# Shaping a nanobody against a Paenibacillus flagellar protein

Our target is a flagellar protein from an unclassified Paenibacillus: MSMLKVANCPKCGKVFQKNMRNLCQPCQQACDNQYEQCHAYLLRHRTASTEEVSEAVNVPAAVIHGLIKENKLPVSYFAGLTFPCESCGSPIRQHKLCACCKSRLDSDIRELKEREAKDRERGSGFHVREGTRR

Our starting nanobody, numbered sequentially along the chain, is: QVQLVESGGGLVQAGDSLRLSCAASGRKIYFYYMGWFRQAPGKERERVASIDNYTGRTDYADSVKGRFTISRDNAKRTLYLQMNTLKPEDTAVYYCAAGWGFRYDYWGQGTQVTVSS

The two are predicted to dock like this:
Amino acid sequence: MSMLKVANCPKCGKVFQKNMRNLCQPCQQACDNQYEQCHAYLLRHRTASTEEVSEAVNVPAAVIHGLIKENKLPVSYFAGLTFPCESCGSPIRQHKLCACCKSRLDSDIRELKEREAKDRERGSGFHVREGTRR
Amino acid sequence: QVQLVESGGGLVQAGDSLRLSCAASGRKIYFYYMGWFRQAPGKERERVASIDNYTGRTDYADSVKGRFTISRDNAKRTLYLQMNTLKPEDTAVYYCAAGWGFRYDYWGQGTQVTVSS
């Protein structure tokens, strides 16, 4: 049915015929224009920060962060670019989490495993009658 | 992993105010931007308001500018839409949305707002 080939644009909400990019035509054009503006500026200003690019070309920082995440503006070529940690929003240049959030996640996992070990000890290997001798 | 759940909708009279809430549950996640959309029966979904979470900049549809305010509370992991001076034309299902890329990747189920004249 024809309705199976339409969707709401995930950027602007308008109904569009689904396509490979999953964006309506106006949003595709806007995205391409914003990319070209950011890229052209960065070629002239190789060390510009994300904030500097955003202000200079009047493109939202969130769009630039998305372009970096899609590797359309590689941080390896543009040393000033950063994007937010997926947990706390701190600026990073690689991976998904900053070192602080990665360390916190690892610590939480360790605590969970220790709690699970205690629950197993109480649940199946726990010596209830020995507790009464103490 | 991450769920967005809207609340605060209901039936109100023209001129009233409502505040919608959107709670994020699951893993702690920093979205690049968040927004509110609405869809009335038989009409296209439209963006109502958005906020760039990195800069704090907001943007509004012309039809709600000056009446609606988007805000967030990162500690509570909650997005808000304060809707003042409601009109019958504001009647719709309101959706919370959030994203990391160029587009909104996460959507709530929606909450109904009905404004009677």

Every structure here is computed, and every change in binding is a prediction rather than a measurement.

## The three binding loops

We begin with Y30L/Y54Q/F102A. In CDR1, Y30 lies against target P84 and S87 to G89, with a backbone hydrogen bond to E86. In CDR2, Y54 hydrogen-bonds to target E51 and touches A61, H65 and P84. In CDR3, F102 meets target K11, L23, C31 and V63.

This mutant ranks far worse than the start, and has no reliable docked position. Removing three rings probably costs too much packing, though we cannot apportion the blame.

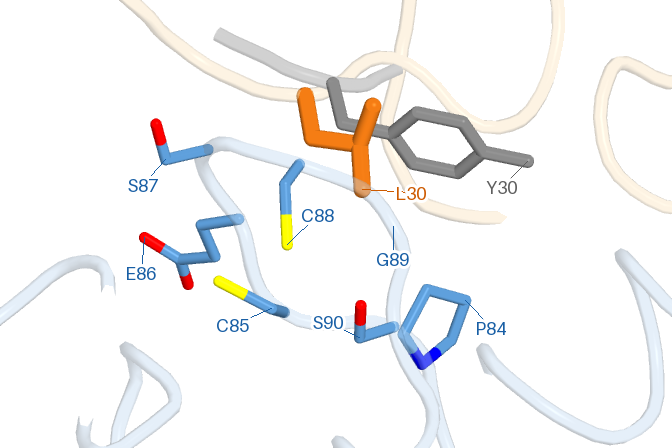
Y30L is overlaid on the starting pose beside target P84 to S90, with the old side chain gray, the new one orange and the target blue. Throughout, dashed lines are the polar contacts of just the one model drawn; the text counts only contacts that most of the models share.

Next comes D52Y/R103W/Y104I. D52, in CDR2, hydrogen-bonds to the backbone of target A62. In CDR3, R103 touches target P10 and L23, while Y104 rests on target K11 and bonds backbone to backbone with P10.

Binding is predicted to be severely impaired. There is no dependable complex to inspect, but two bulkier side chains may be hard to fit.

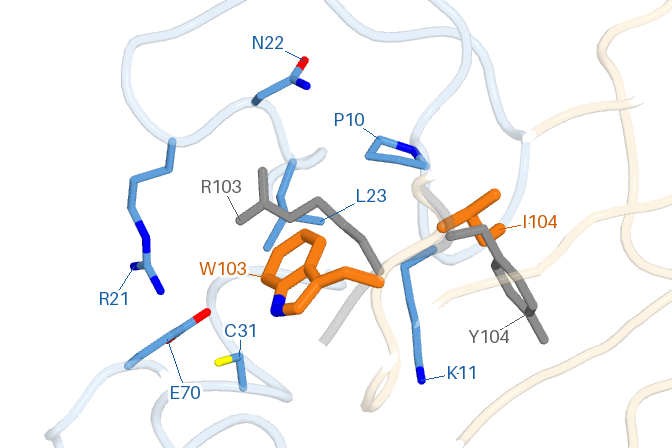
R103W and Y104I are overlaid on the starting pose near target P10, K11 and L23.

Y30S/D52I/Y104L revisits the residues that hydrogen-bond to the target backbone at E86, A62 and P10, respectively. It too ranks far worse, without a settled placement. Serine gives up a ring and isoleucine cannot make aspartate's side-chain hydrogen bond; either might matter.

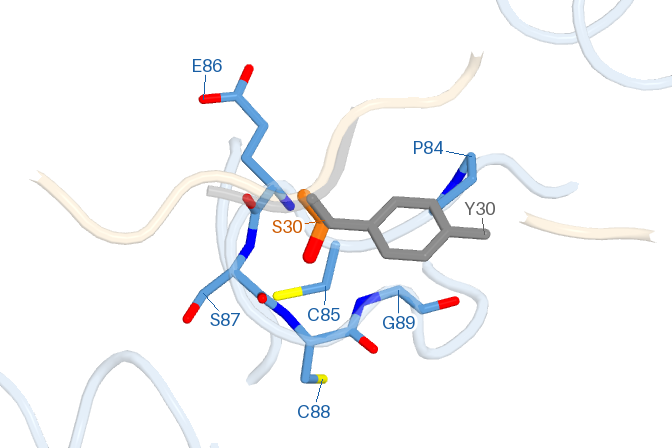
Y30S is placed on the starting pose alongside target P84 to G89.

Now consider Y54W/W100R/F102Y. Y54 sits by target E51, H65 and P84; W100, in CDR3, leans on target E86; and F102 reaches from target K11 to V63.

This one ranks better and becomes the current lead. W54 keeps the tyrosine's contacts and adds target P91. R100 forms a salt bridge with target E86, despite approaching the like charge of K69. Y102 keeps a backbone hydrogen bond to target K11 but stops packing against K11 and V63. Elsewhere, framework E44 gains a hydrogen bond to target V15, and binder Y32 loses target K69. The broader ring and the charge pair are plausible sources of the gain.

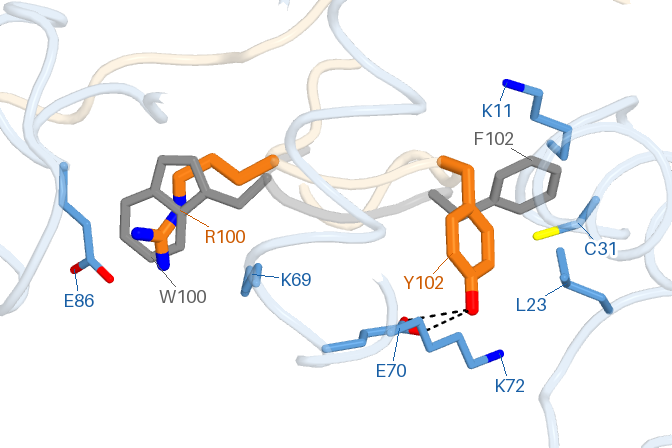
F102Y and W100R appear with target K11, L23, C31, K69 and E86.

## Binder positions 32 and 104

On that lead we try Y32F/T55S/Y104F. Y32, in CDR1, contacts target A62, H65 and P84. T55, in CDR2, only grazes target A61, and Y104 lies on target P10 and K11.

The mutant ranks far worse and cannot be placed with confidence. The mutations are chemically mild, and the old contacts do not explain the drop.

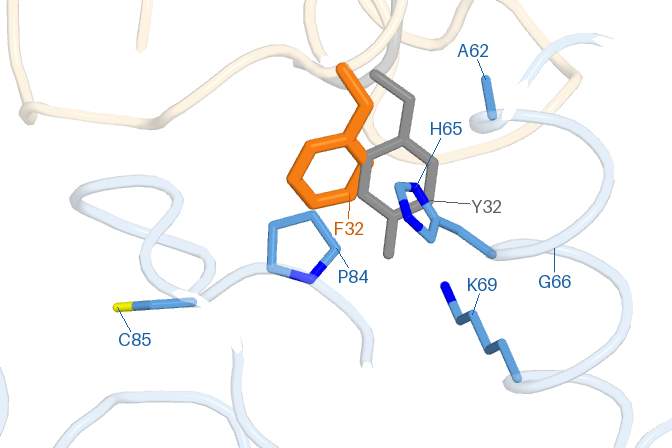
Y32F is shown among target A62, H65, K69 and P84.

What about Y32H/Y104F? The same two tyrosines change, one facing target A62, H65 and P84, the other target P10 and K11.

The pair is predicted to improve binding, so we carry both forward. Both new rings keep those partners. Binder Y33 and D52 pick up target P60, and binder R100 is no longer close to target K69, although binder K28 and Y102 lose target S87 and L23, respectively. A subtle reseating may be responsible. We also learn that F104 can be tolerated, which points to Y32F or T55S in the previous mutant.

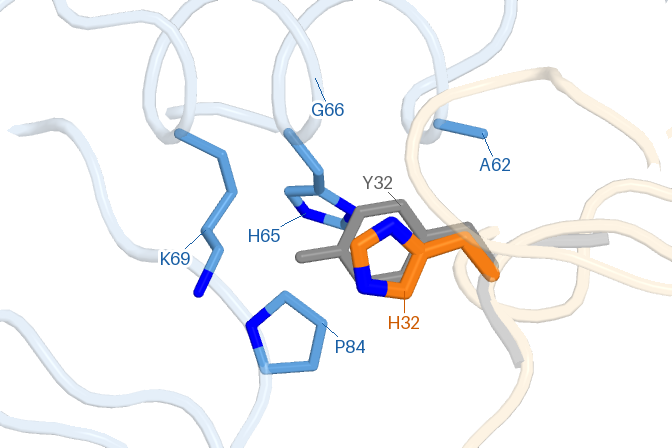
Y32H is shown beside target A62, H65 and P84.

## CDR3 and the patch around target P84

Y102F/R103T/F104Y changes consecutive CDR3 residues. In the current lead, Y102 touches target V63, R103 lies on target L23 and hydrogen-bonds to the R21 backbone, and F104 covers target P10 and K11.

The result ranks far worse. F102 contacts target V63, G66, L67 and E70, and Y104 retains the backbone bond to target P10, but T103 reaches only P10. Losing arginine's long reach is a likely cost, although it is not isolated here.

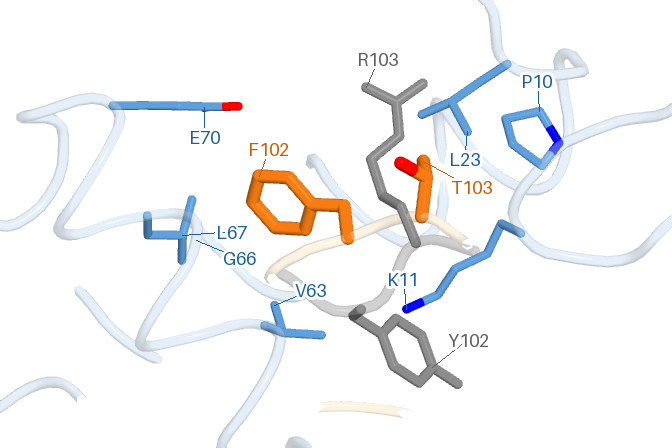
Y102F and R103T are drawn with target P10, L23, V63 and E70.

With Y30S/F104G we change the ring lying on target P84, C88 and G89 and the ring on target P10 and K11. The prediction is greatly impaired binding, with no trustworthy pose. Both positions bond to the target through their backbones, and their rings may help hold those backbones in place.

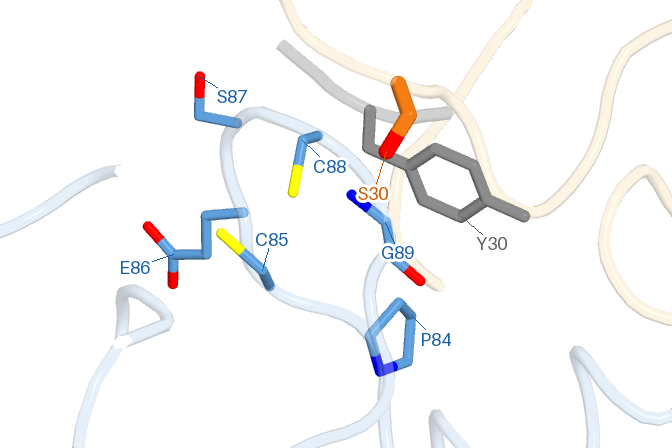
Y30S is superimposed on the lead's pose by target P84 to G89.

Y30S/W54L/Y102I again alters Y30 beside target P84, together with W54, which spans target E51, A61, H65, F83, P84 and P91, and Y102 at target V63. It ranks far worse than the lead, and no clear binding mode emerges. Smaller side chains probably cannot cover the same surface.

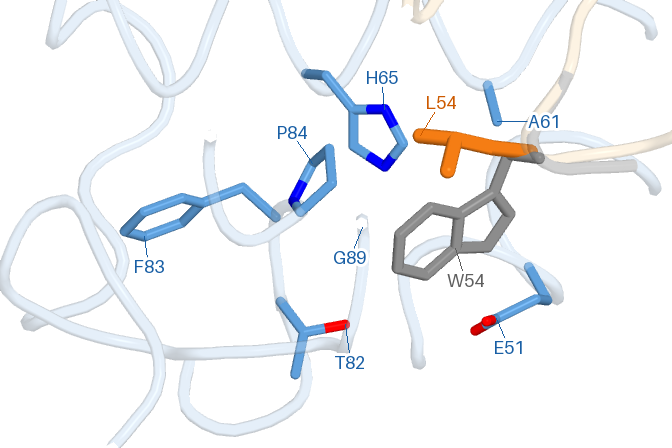
W54L is superimposed on the lead's pose near target E51, H65, F83 and P84.

## Around target H65 and R21

Take H32W/W54Y/R103E. H32 and W54 both touch target H65 and P84, while R103 holds target R21 and L23.

These mutations are predicted to impair binding sharply. W32 trades target A62 for K69. Y54 loses target F83, P91 and the hydrogen bond to E51. E103 merely brushes target N22, and binder F104 loses its backbone bond to target P10. Glutamate is shorter than arginine and cannot donate its hydrogen bond, which may loosen CDR3.

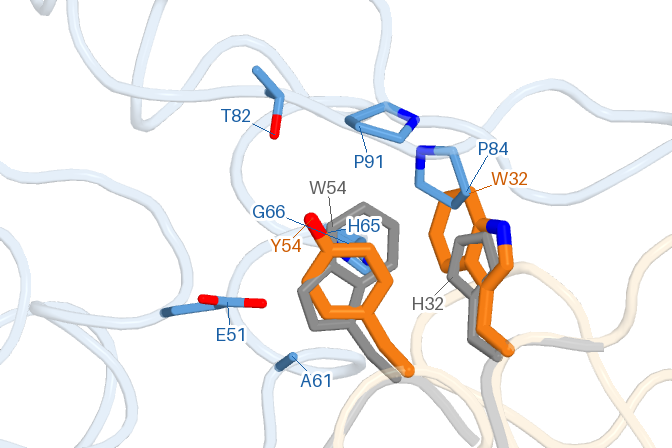
W54Y and H32W appear with target E51, A61, H65 and P84.

W54Y/R103E leaves H32 alone, changing just the residues bonded to target E51 and R21. It also ranks far worse, this time without a credible complex, so the damage does not require W32. Since the starting design docks with Y54, I suspect E103 more.

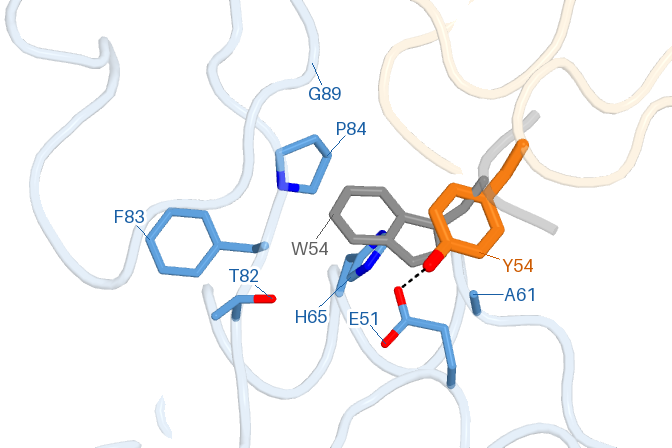
W54Y is shown against target E51, H65, F83 and P84.

In H32Y/F104I, tyrosine returns to the site facing target A62, H65 and P84, and isoleucine replaces the ring on target P10 and K11. The mutant ranks far worse, and its placement is uncertain. Earlier leads carry Y32, so the likelier problem is isoleucine, whose branched shape may fit poorly where a flat ring lies.

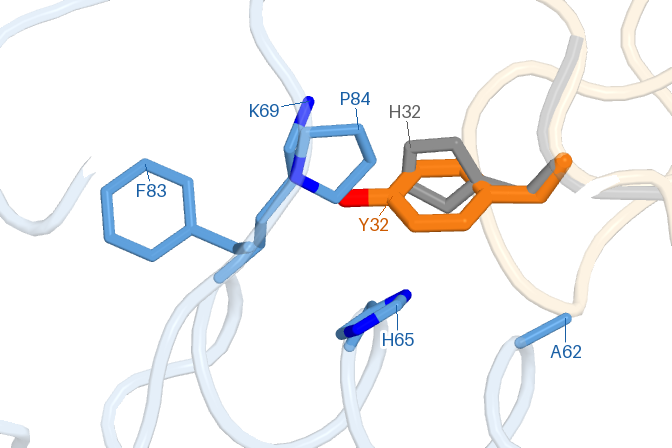
H32Y is shown next to target A62, H65, K69 and P84.

## CDR1 and its neighbouring loops

We turn to I29L/Y33E/F104Y. In CDR1, I29 scarcely reaches target E86 and S87, and Y33 rests on target P60 and A62. F104 still covers target P10 and K11.

This combination ranks better and becomes the current lead. L29 settles against target E86, E33 exchanges the old packing for a salt bridge with target K11, and Y104 keeps K11 and the backbone bond to P10. Binder K28 regains target S87, while binder R100 packs against target E86 and again nears K69. Pairing the lysine with an acid is an attractive explanation, but the three mutations share the credit.

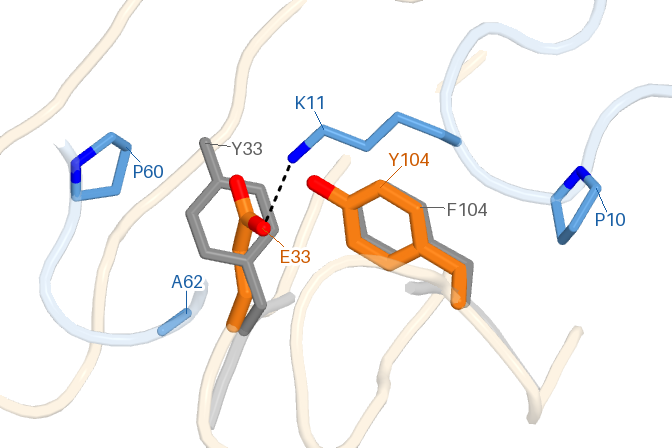
F104Y and Y33E are drawn with target P10, K11, P60 and A62.

Y30M/R57M/R103I involves every loop. Y30 lies along target P84, C88 and G89; R57, in CDR2, hydrogen-bonds to target N58; and R103 engages target P10, R21 and L23.

Predicted binding is heavily impaired, and no convincing arrangement appears. Nonpolar side chains cannot replace the arginines' hydrogen bonds, which may compound the loss of the ring.

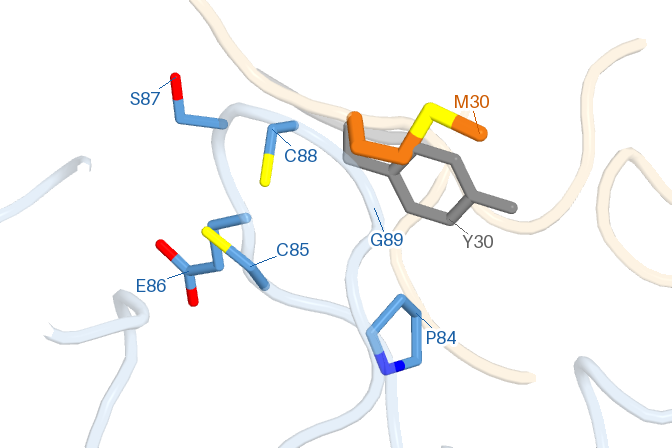
Y30M is shown along target P84 to G89.

L29R/W54E/R103Q changes the leucine on target E86, the tryptophan bonded to target E51, and the arginine bonded to target R21. It ranks far worse, leaving no reliable contacts to read. E54 would remove a broad surface and bring negative charge near target E51, a plausible double penalty.

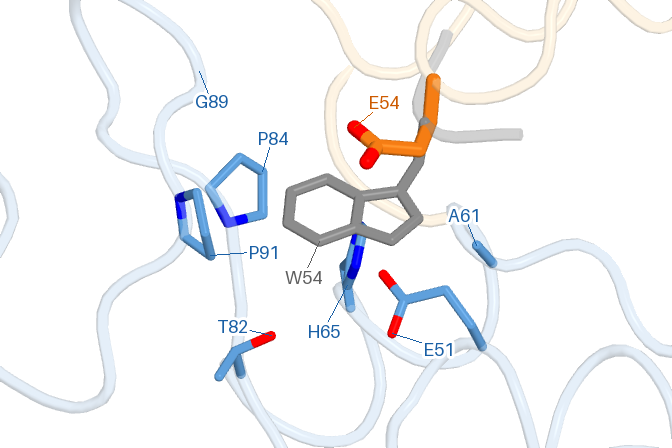
W54E appears among target E51, H65, P84 and P91.

## The whole interface

The best design carries I29L/Y32H/Y33E/Y54W/W100R/F102Y. It ranks far better than the start and has a confidently predicted interface.

Its sequence is: QVQLVESGGGLVQAGDSLRLSCAASGRKLYFHEMGWFRQAPGKERERVASIDNWTGRTDYADSVKGRFTISRDNAKRTLYLQMNTLKPEDTAVYYCAAGRGYRYDYWGQGTQVTVSS

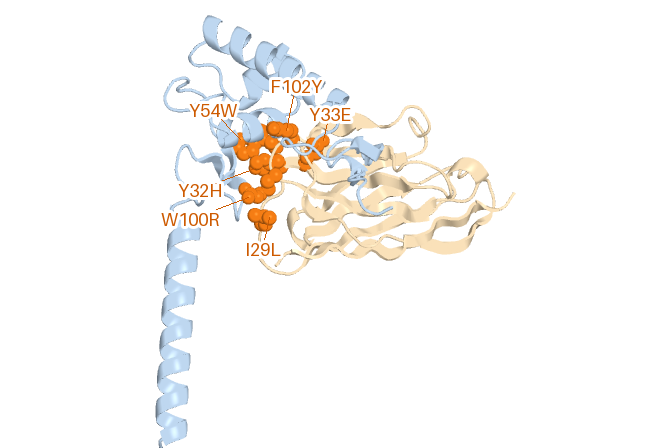
The final complex shows the target in pale blue and the binder in pale orange, with side chains that differ from the start as orange spheres.

So what does this target want? The mutations come in groups, so each preference is an inference. The predictions favor rings around target P84: tyrosine at binder position 30, histidine at 32 and tryptophan at 54. In CDR3, they favor an aromatic residue at 102 and tyrosine or phenylalanine at 104, beside target P10 and K11.

They also favor matched polar partners: binder E33 with target K11, binder R100 with target E86, and binder D52 and R103 bonded to the target backbone at A62 and R21.

They argue against small or aliphatic replacements for those rings, an acid facing target E51, and giving up D52 or R103. Even mild substitutions deserve checking, since the mutant carrying Y32F and T55S also ranks far worse.